Side-chain changes in a minibinder against an HPr family phosphocarrier protein

The target is an HPr family phosphocarrier protein from Paenibacillaceae.

Target sequence: MQKTYQVMSMSGIHARPAQKIAEVAQKYAEEVHLVKGGQMYNAKSLLMILSMGVRYKEEITVIATGEGSELIINEIGNLLCNK

Starting binder sequence: GEEEGGGGDEEAEELLELLERLEEAVVEYAKEIKERYMRRAKREGLPPEEIERFLRRLNRALWAGLNMINELEREVRRARRRR

A model of the two together, with the target as the first chain:
Amino acid sequence: MQKTYQVMSMSGIHARPAQKIAEVAQKYAEEVHLVKGGQMYNAKSLLMILSMGVRYKEEITVIATGEGSELIINEIGNLLCNK
Amino acid sequence: GEEEGGGGDEEAEELLELLERLEEAVVEYAKEIKERYMRRAKREGLPPEEIERFLRRLNRALWAGLNMINELEREVRRARRRR
Repeated sequence: MQKTYQVMSMSGIHARPAQKIAEVAQKYAEEVHLVKGGQMYNAKSLLMILSMGVRYKEEITVIATGEGSELIINEIGNLLCNK
Repeated sequence: GEEEGGGGDEEAEELLELLERLEEAVVEYAKEIKERYMRRAKREGLPPEEIERFLRRLNRALWAGLNMINELEREVRRARRRR
């Protein structure tokens, strides 16, 4: 399952949202990935999230599979949208 | 400024702002280390297992640094309440 979100934070993804995203992803037993510009990043890795270089209004796709994937995708999406 | 008449709240806000800049520096250095390591790893053909181990440890160090900064922020806020 996947959903695409537009980042609405003027600063992109900074350390605190990135930590929360990684924490949420780490609680999920299956893999979670973020996609920017066709490049795939492990959402469980804070270093990878911060390395993405996400900017204001960029579109990020969240990919997860398995049970609970919709919940985890929505939760990460809310963090990406500064919610 | 040199003509400052700030109270305890102003000092605490300055410390919190400095801690935020330290957080940004920790993130910047972690990303720089990753980039330089990956360049060397590619040049020397390091095995994927070794690369993953280094990045996992760098990621853990990043987590630890950010968590310690968060602890300092809490301490500043706690001291403000005493005053």

All structures and binding effects described here are predicted rather than measured.

The first step makes L62→R + E73→D in the binder's second helix, where L62 rests against target L46 and L47, and E73 forms a salt bridge with target R16. The predicted verdict on binding is strongly unfavorable relative to the parent, the best design so far. No reliable bound arrangement emerges. Burying a charge among leucines is a likely cause, although the shorter acid may contribute.

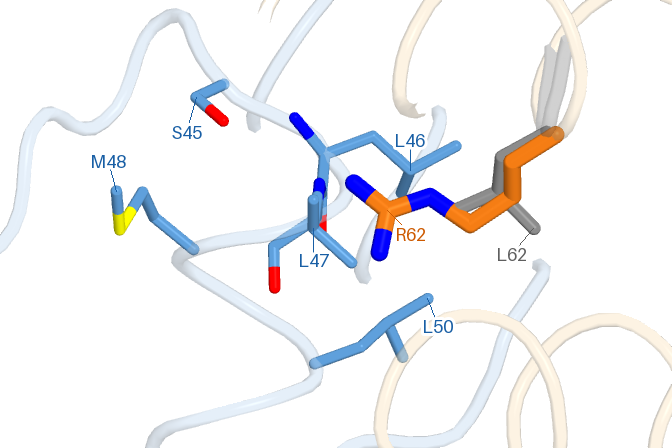
L62→R laid onto the parent's pose near target L46, L47 and L50, with the old side chain gray, the new one orange and target residues blue. Dashes in these pictures mark polar contacts in a single prediction; the description keeps to bonds found in a majority of the models.

W63→Y + L66→T alters the same helix, where W63 covers target Q19, A22, E23 and L46, and L66 touches target A15 and Q19. The modelled complex appears far less stable than the parent. Its geometry is uncertain, but both replacements are smaller and more polar, and probably bury less surface.

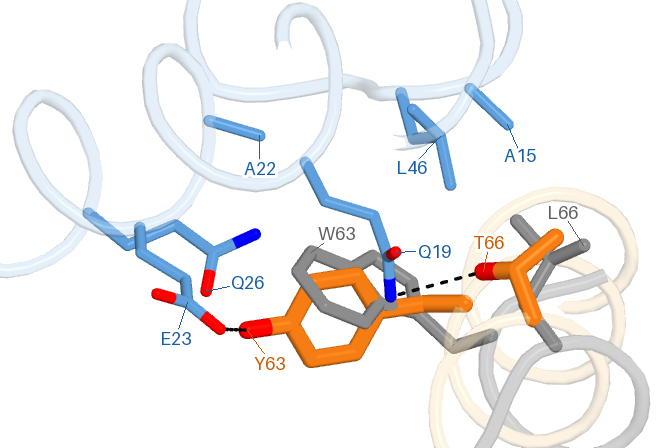
W63→Y + L66→T beside target A15, Q19, A22, E23 and L46.

E23→S + L62→M replaces the binder's E23, which meets target A15 from the first helix, and the leucine facing target L46 and L47. The pair merits attention because it severely impairs predicted binding. The binder cannot be placed with confidence, and neither change can be blamed alone.

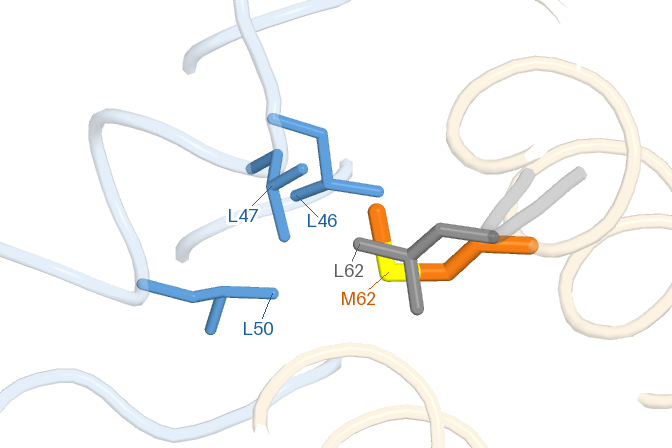
L62→M beside target L46, L47 and L50.

E23→A + E73→V removes the binder glutamates that contact target A15 and R16. The computed verdict is unfavorable. There is no dependable pose to inspect, though valine cannot keep the salt bridge, which may account for some of the loss.

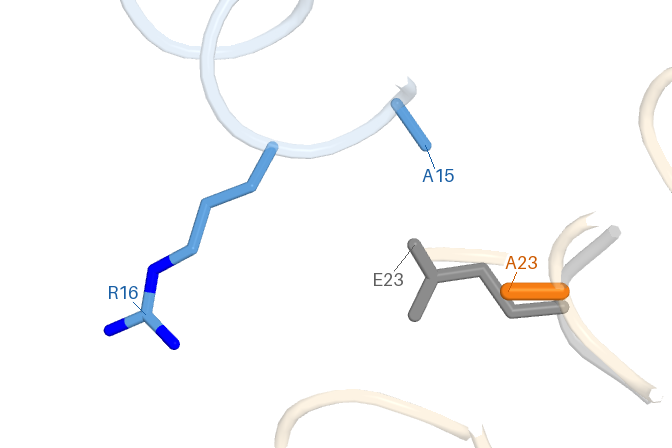
Binder E23→A near target A15 and R16.

L62→Y changes only the residue lying against target L46 and L47. Carrying it, the complex is predicted to be much less stable than the parent. The binder finds no well-defined position, suggesting that this leucine patch has little room for a bulky ring with a polar tip.

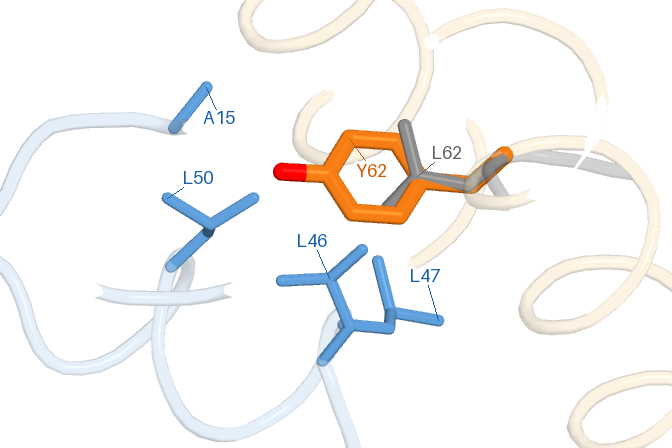
L62→Y laid onto the parent's pose near target A15, L46, L47 and L50.

E24→D + V27→A falls in the first helix, where E24 has no lasting target contact and V27 touches target L50. The pair is of interest because it improves predicted binding, and it is carried forward. D24 now lies against target H14 and hydrogen bonds to the backbone of target A15. A27 still touches target L50, which binder L62 also reaches, while binder E23 and K34 lose contact with target A15 and M48, respectively. The shorter side chains may let the helix settle closer, though their contributions are not separated.

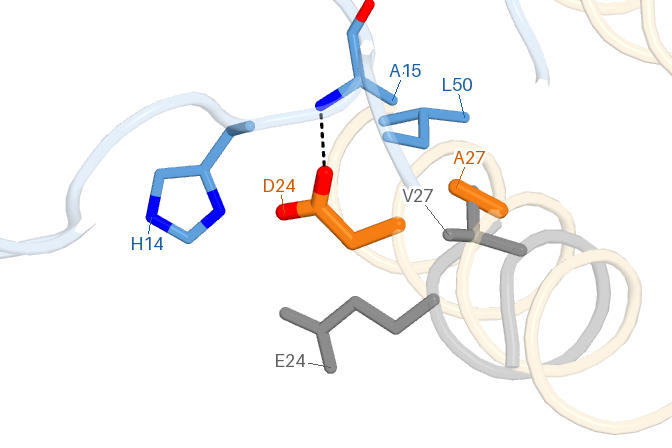
E24→D + V27→A beside target H14, A15 and L50.

K31→L replaces a first-helix lysine that leans on target L50. The predicted verdict is favorable, and this variant becomes the parent. L31 contacts both L50 and S51 of the target, although binder K34 no longer packs against S51. Leucine probably covers this nonpolar spot without the cost of partly burying a charge.

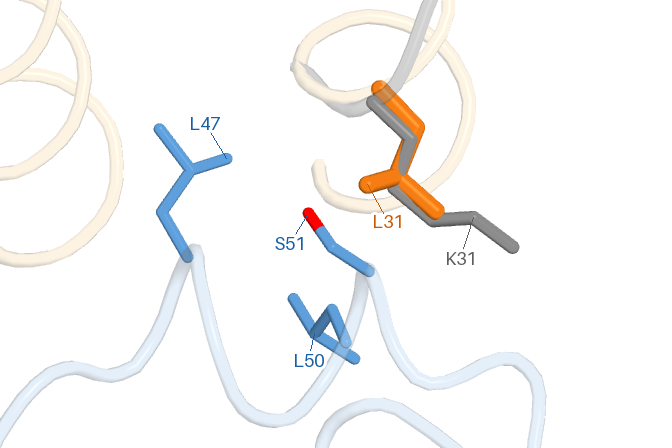
K31→L beside target L47, L50 and S51.

A27→N enlarges the small binder residue next to target L50. The modelled complex appears far less stable than the parent. No trustworthy pose results, plausibly because the amide is too large and too polar for a tight hydrophobic site.

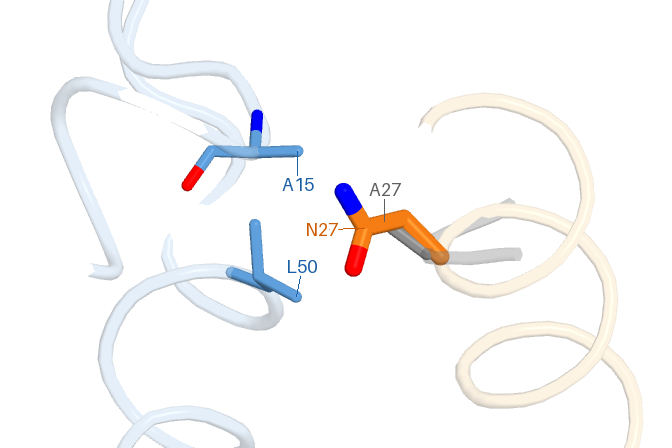
A27→N near target A15 and L50.

D24→N + L31→M alters the aspartate that hydrogen bonds to target H14 and the A15 backbone, and the leucine on target L50 and S51. The pair is notable for weakening predicted binding. N24 only grazes its partners, and M31 keeps target L50 but loses S51. A neutral amide may accept these hydrogen bonds less well than a carboxylate, but either change could be responsible.

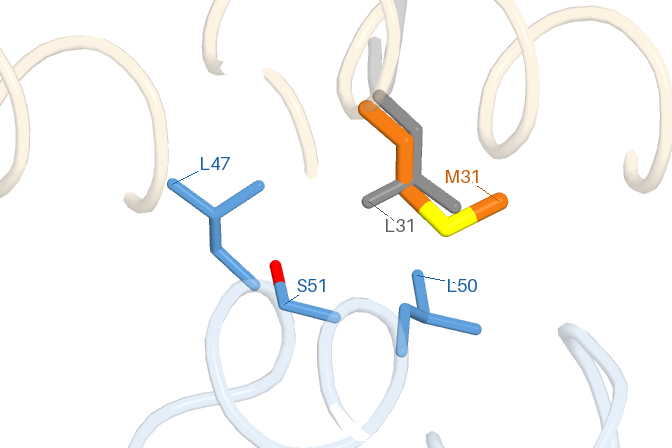
L31→M beside target L47, L50 and S51.

L31→S + L58→D exchanges two binder leucines, one on target L50 and S51, the other reaching target L47 from the second helix. The computed verdict is strongly unfavorable. The binding mode becomes uncertain, probably because short polar groups make poor cover for the target's leucines.

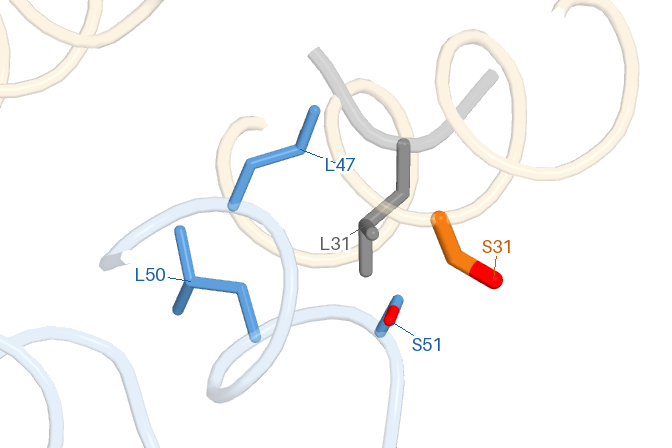
L31→S beside target L47, L50 and S51.

D24→H replaces only the binder's hydrogen-bonding partner for target H14 and the A15 backbone. The complex is expected to be much less stable than the parent. H24 still touches target H14 but makes neither hydrogen bond, which suggests that these bonds matter more than contact alone.

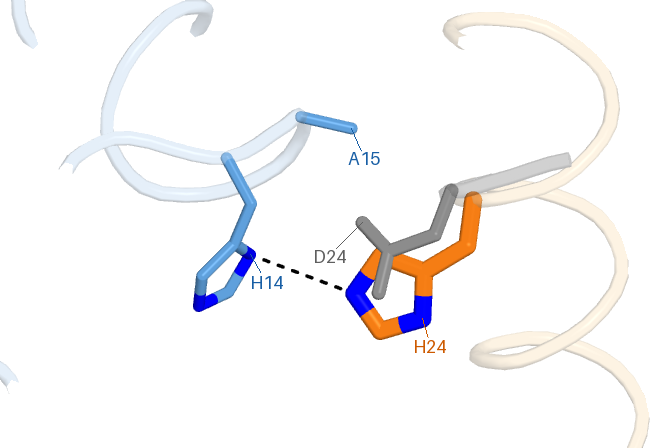
D24→H beside target H14 and A15.

L58→M + L66→I changes the binder leucine on target L47 and the one on target A15 and Q19. The pair is instructive because it impairs predicted binding despite staying hydrophobic. M58 scarcely reaches target L47, and I66 keeps only target Q19. Binder W63 gains target Q26, while binder E23 loses the salt bridge it makes to target R16 in the parent. Side-chain shape seems to matter at one or both sites.

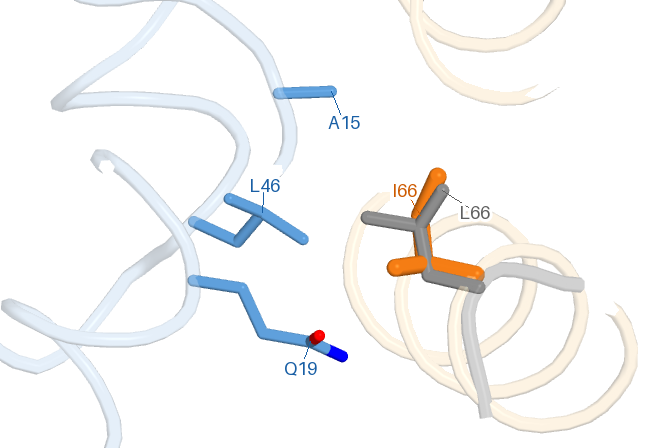
L66→I near target A15, Q19 and L46.

D24→T + L55→W replaces the aspartate bonded to target H14 and A15, along with a second-helix leucine that just brushes target L47. The predicted verdict is strongly unfavorable. W55 does lie against target L47, but T24 makes no persistent contact. As with histidine, the missing hydrogen bonds are a likely cause, although the tryptophan may also carry a cost.

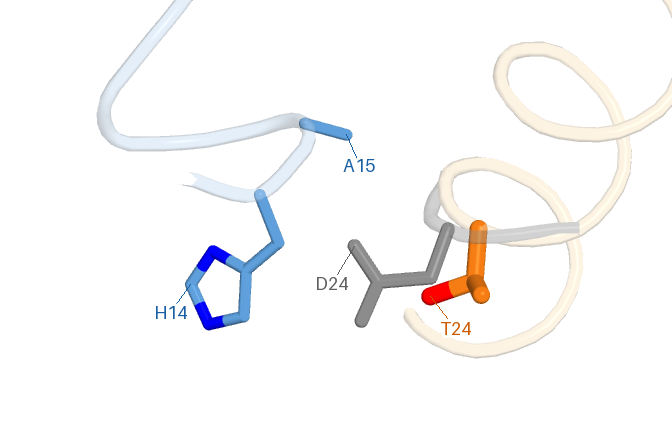
D24→T beside target H14 and A15.

L66→K puts a charge where the binder meets target A15 and Q19. The modelled complex appears far less stable than the parent. It has no reliable pose, presumably because lysine is costly to bury here without a compensating partner.

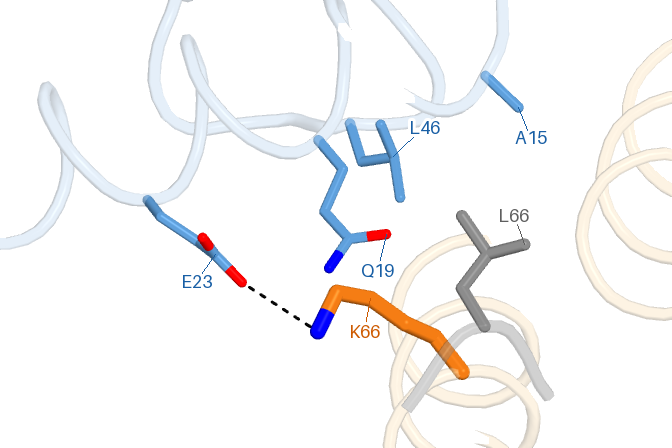
L66→K near target A15, Q19, E23 and L46.

K34→M + L66→M replaces a first-helix lysine that touches target L47 and hydrogen bonds to target S51, together with the leucine on target A15 and Q19. The pair deserves a look because it improves predicted binding, and both changes are kept. M34 packs against target L47 and S51, M66 preserves the leucine's contacts, and binder N67 loses its hydrogen bond to target Q19. M34 may suit the leucine patch better than a charged residue, while flexible M66 reaches target A15 as isoleucine does not. Neither can take sole credit.

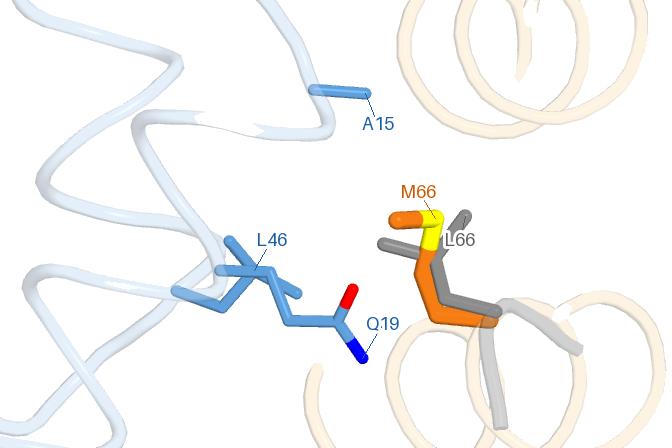
L66→M near target A15, Q19 and L46.

A27→M lengthens the binder side chain facing target L50. The computed verdict is strongly unfavorable. M27 touches target A15 as well as L50, and binder W63 gains target Q26, but D24 loses its backbone hydrogen bond to target A15 and M66 loses contact with that residue. The extra bulk appears to displace more valuable interactions.

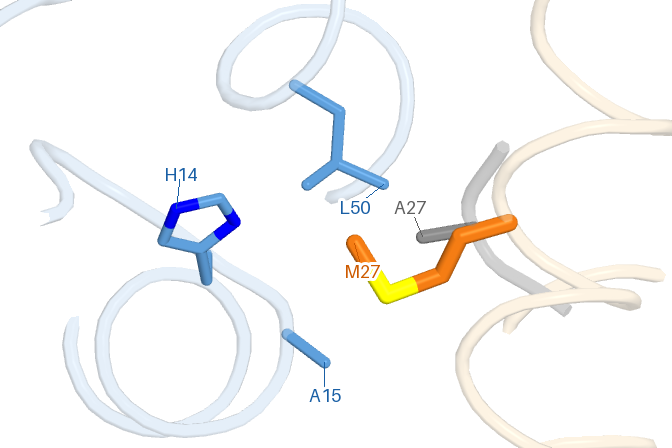
A27→M beside target H14, A15 and L50.

G5→E + E20→D changes a binder loop glycine with no lasting target contact and a first-helix glutamate lying against target R16. The complex is predicted to be less stable than the parent. E5 makes no regular contact either, and D20 hardly reaches target R16. The shorter acid is the more visible explanation, though an indirect effect of the loop change remains possible.

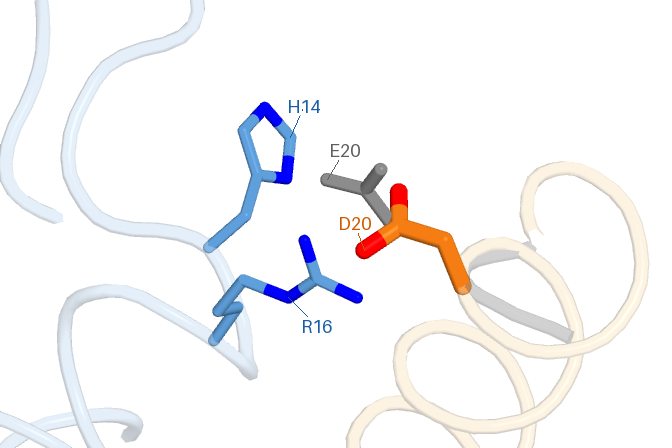
E20→D near target H14 and R16.

The best design overall carries E24→D + V27→A + K31→L + K34→M + L66→M. It is predicted to bind far better than the starting design, with a confidently modelled interface.

Final binder sequence: GEEEGGGGDEEAEELLELLERLEDAVAEYALEIMERYMRRAKREGLPPEEIERFLRRLNRALWAGMNMINELEREVRRARRRR

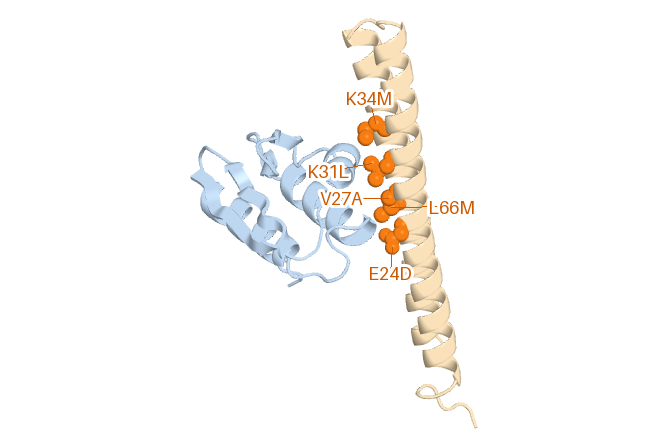
The whole final complex, with the target pale blue, the binder pale orange and side chains that differ from the start shown as orange spheres.

The predictions favor a binder that covers target L46, L47 and L50 with nonpolar side chains, here L31, M34, L58 and L62, and keeps a small alanine at position 27. Next to these, they favor the broad ring of W63 over target Q19, A22, E23 and L46, and methionine or leucine at position 66 to reach target A15 and Q19.

Among polar residues, the clearest preference is for aspartate at binder position 24, hydrogen bonded to target H14 and the A15 backbone. The best model also surrounds target R16 with binder E20, E23 and E73, and has hydrogen bonds from binder N59 to the target L47 backbone and from binder N70 to target Q19, though none of these is tested alone. The predictions argue against charged or polar groups in the hydrophobic center, added bulk at positions 27 and 62, and extra packing gained at the expense of the D24 hydrogen bonds.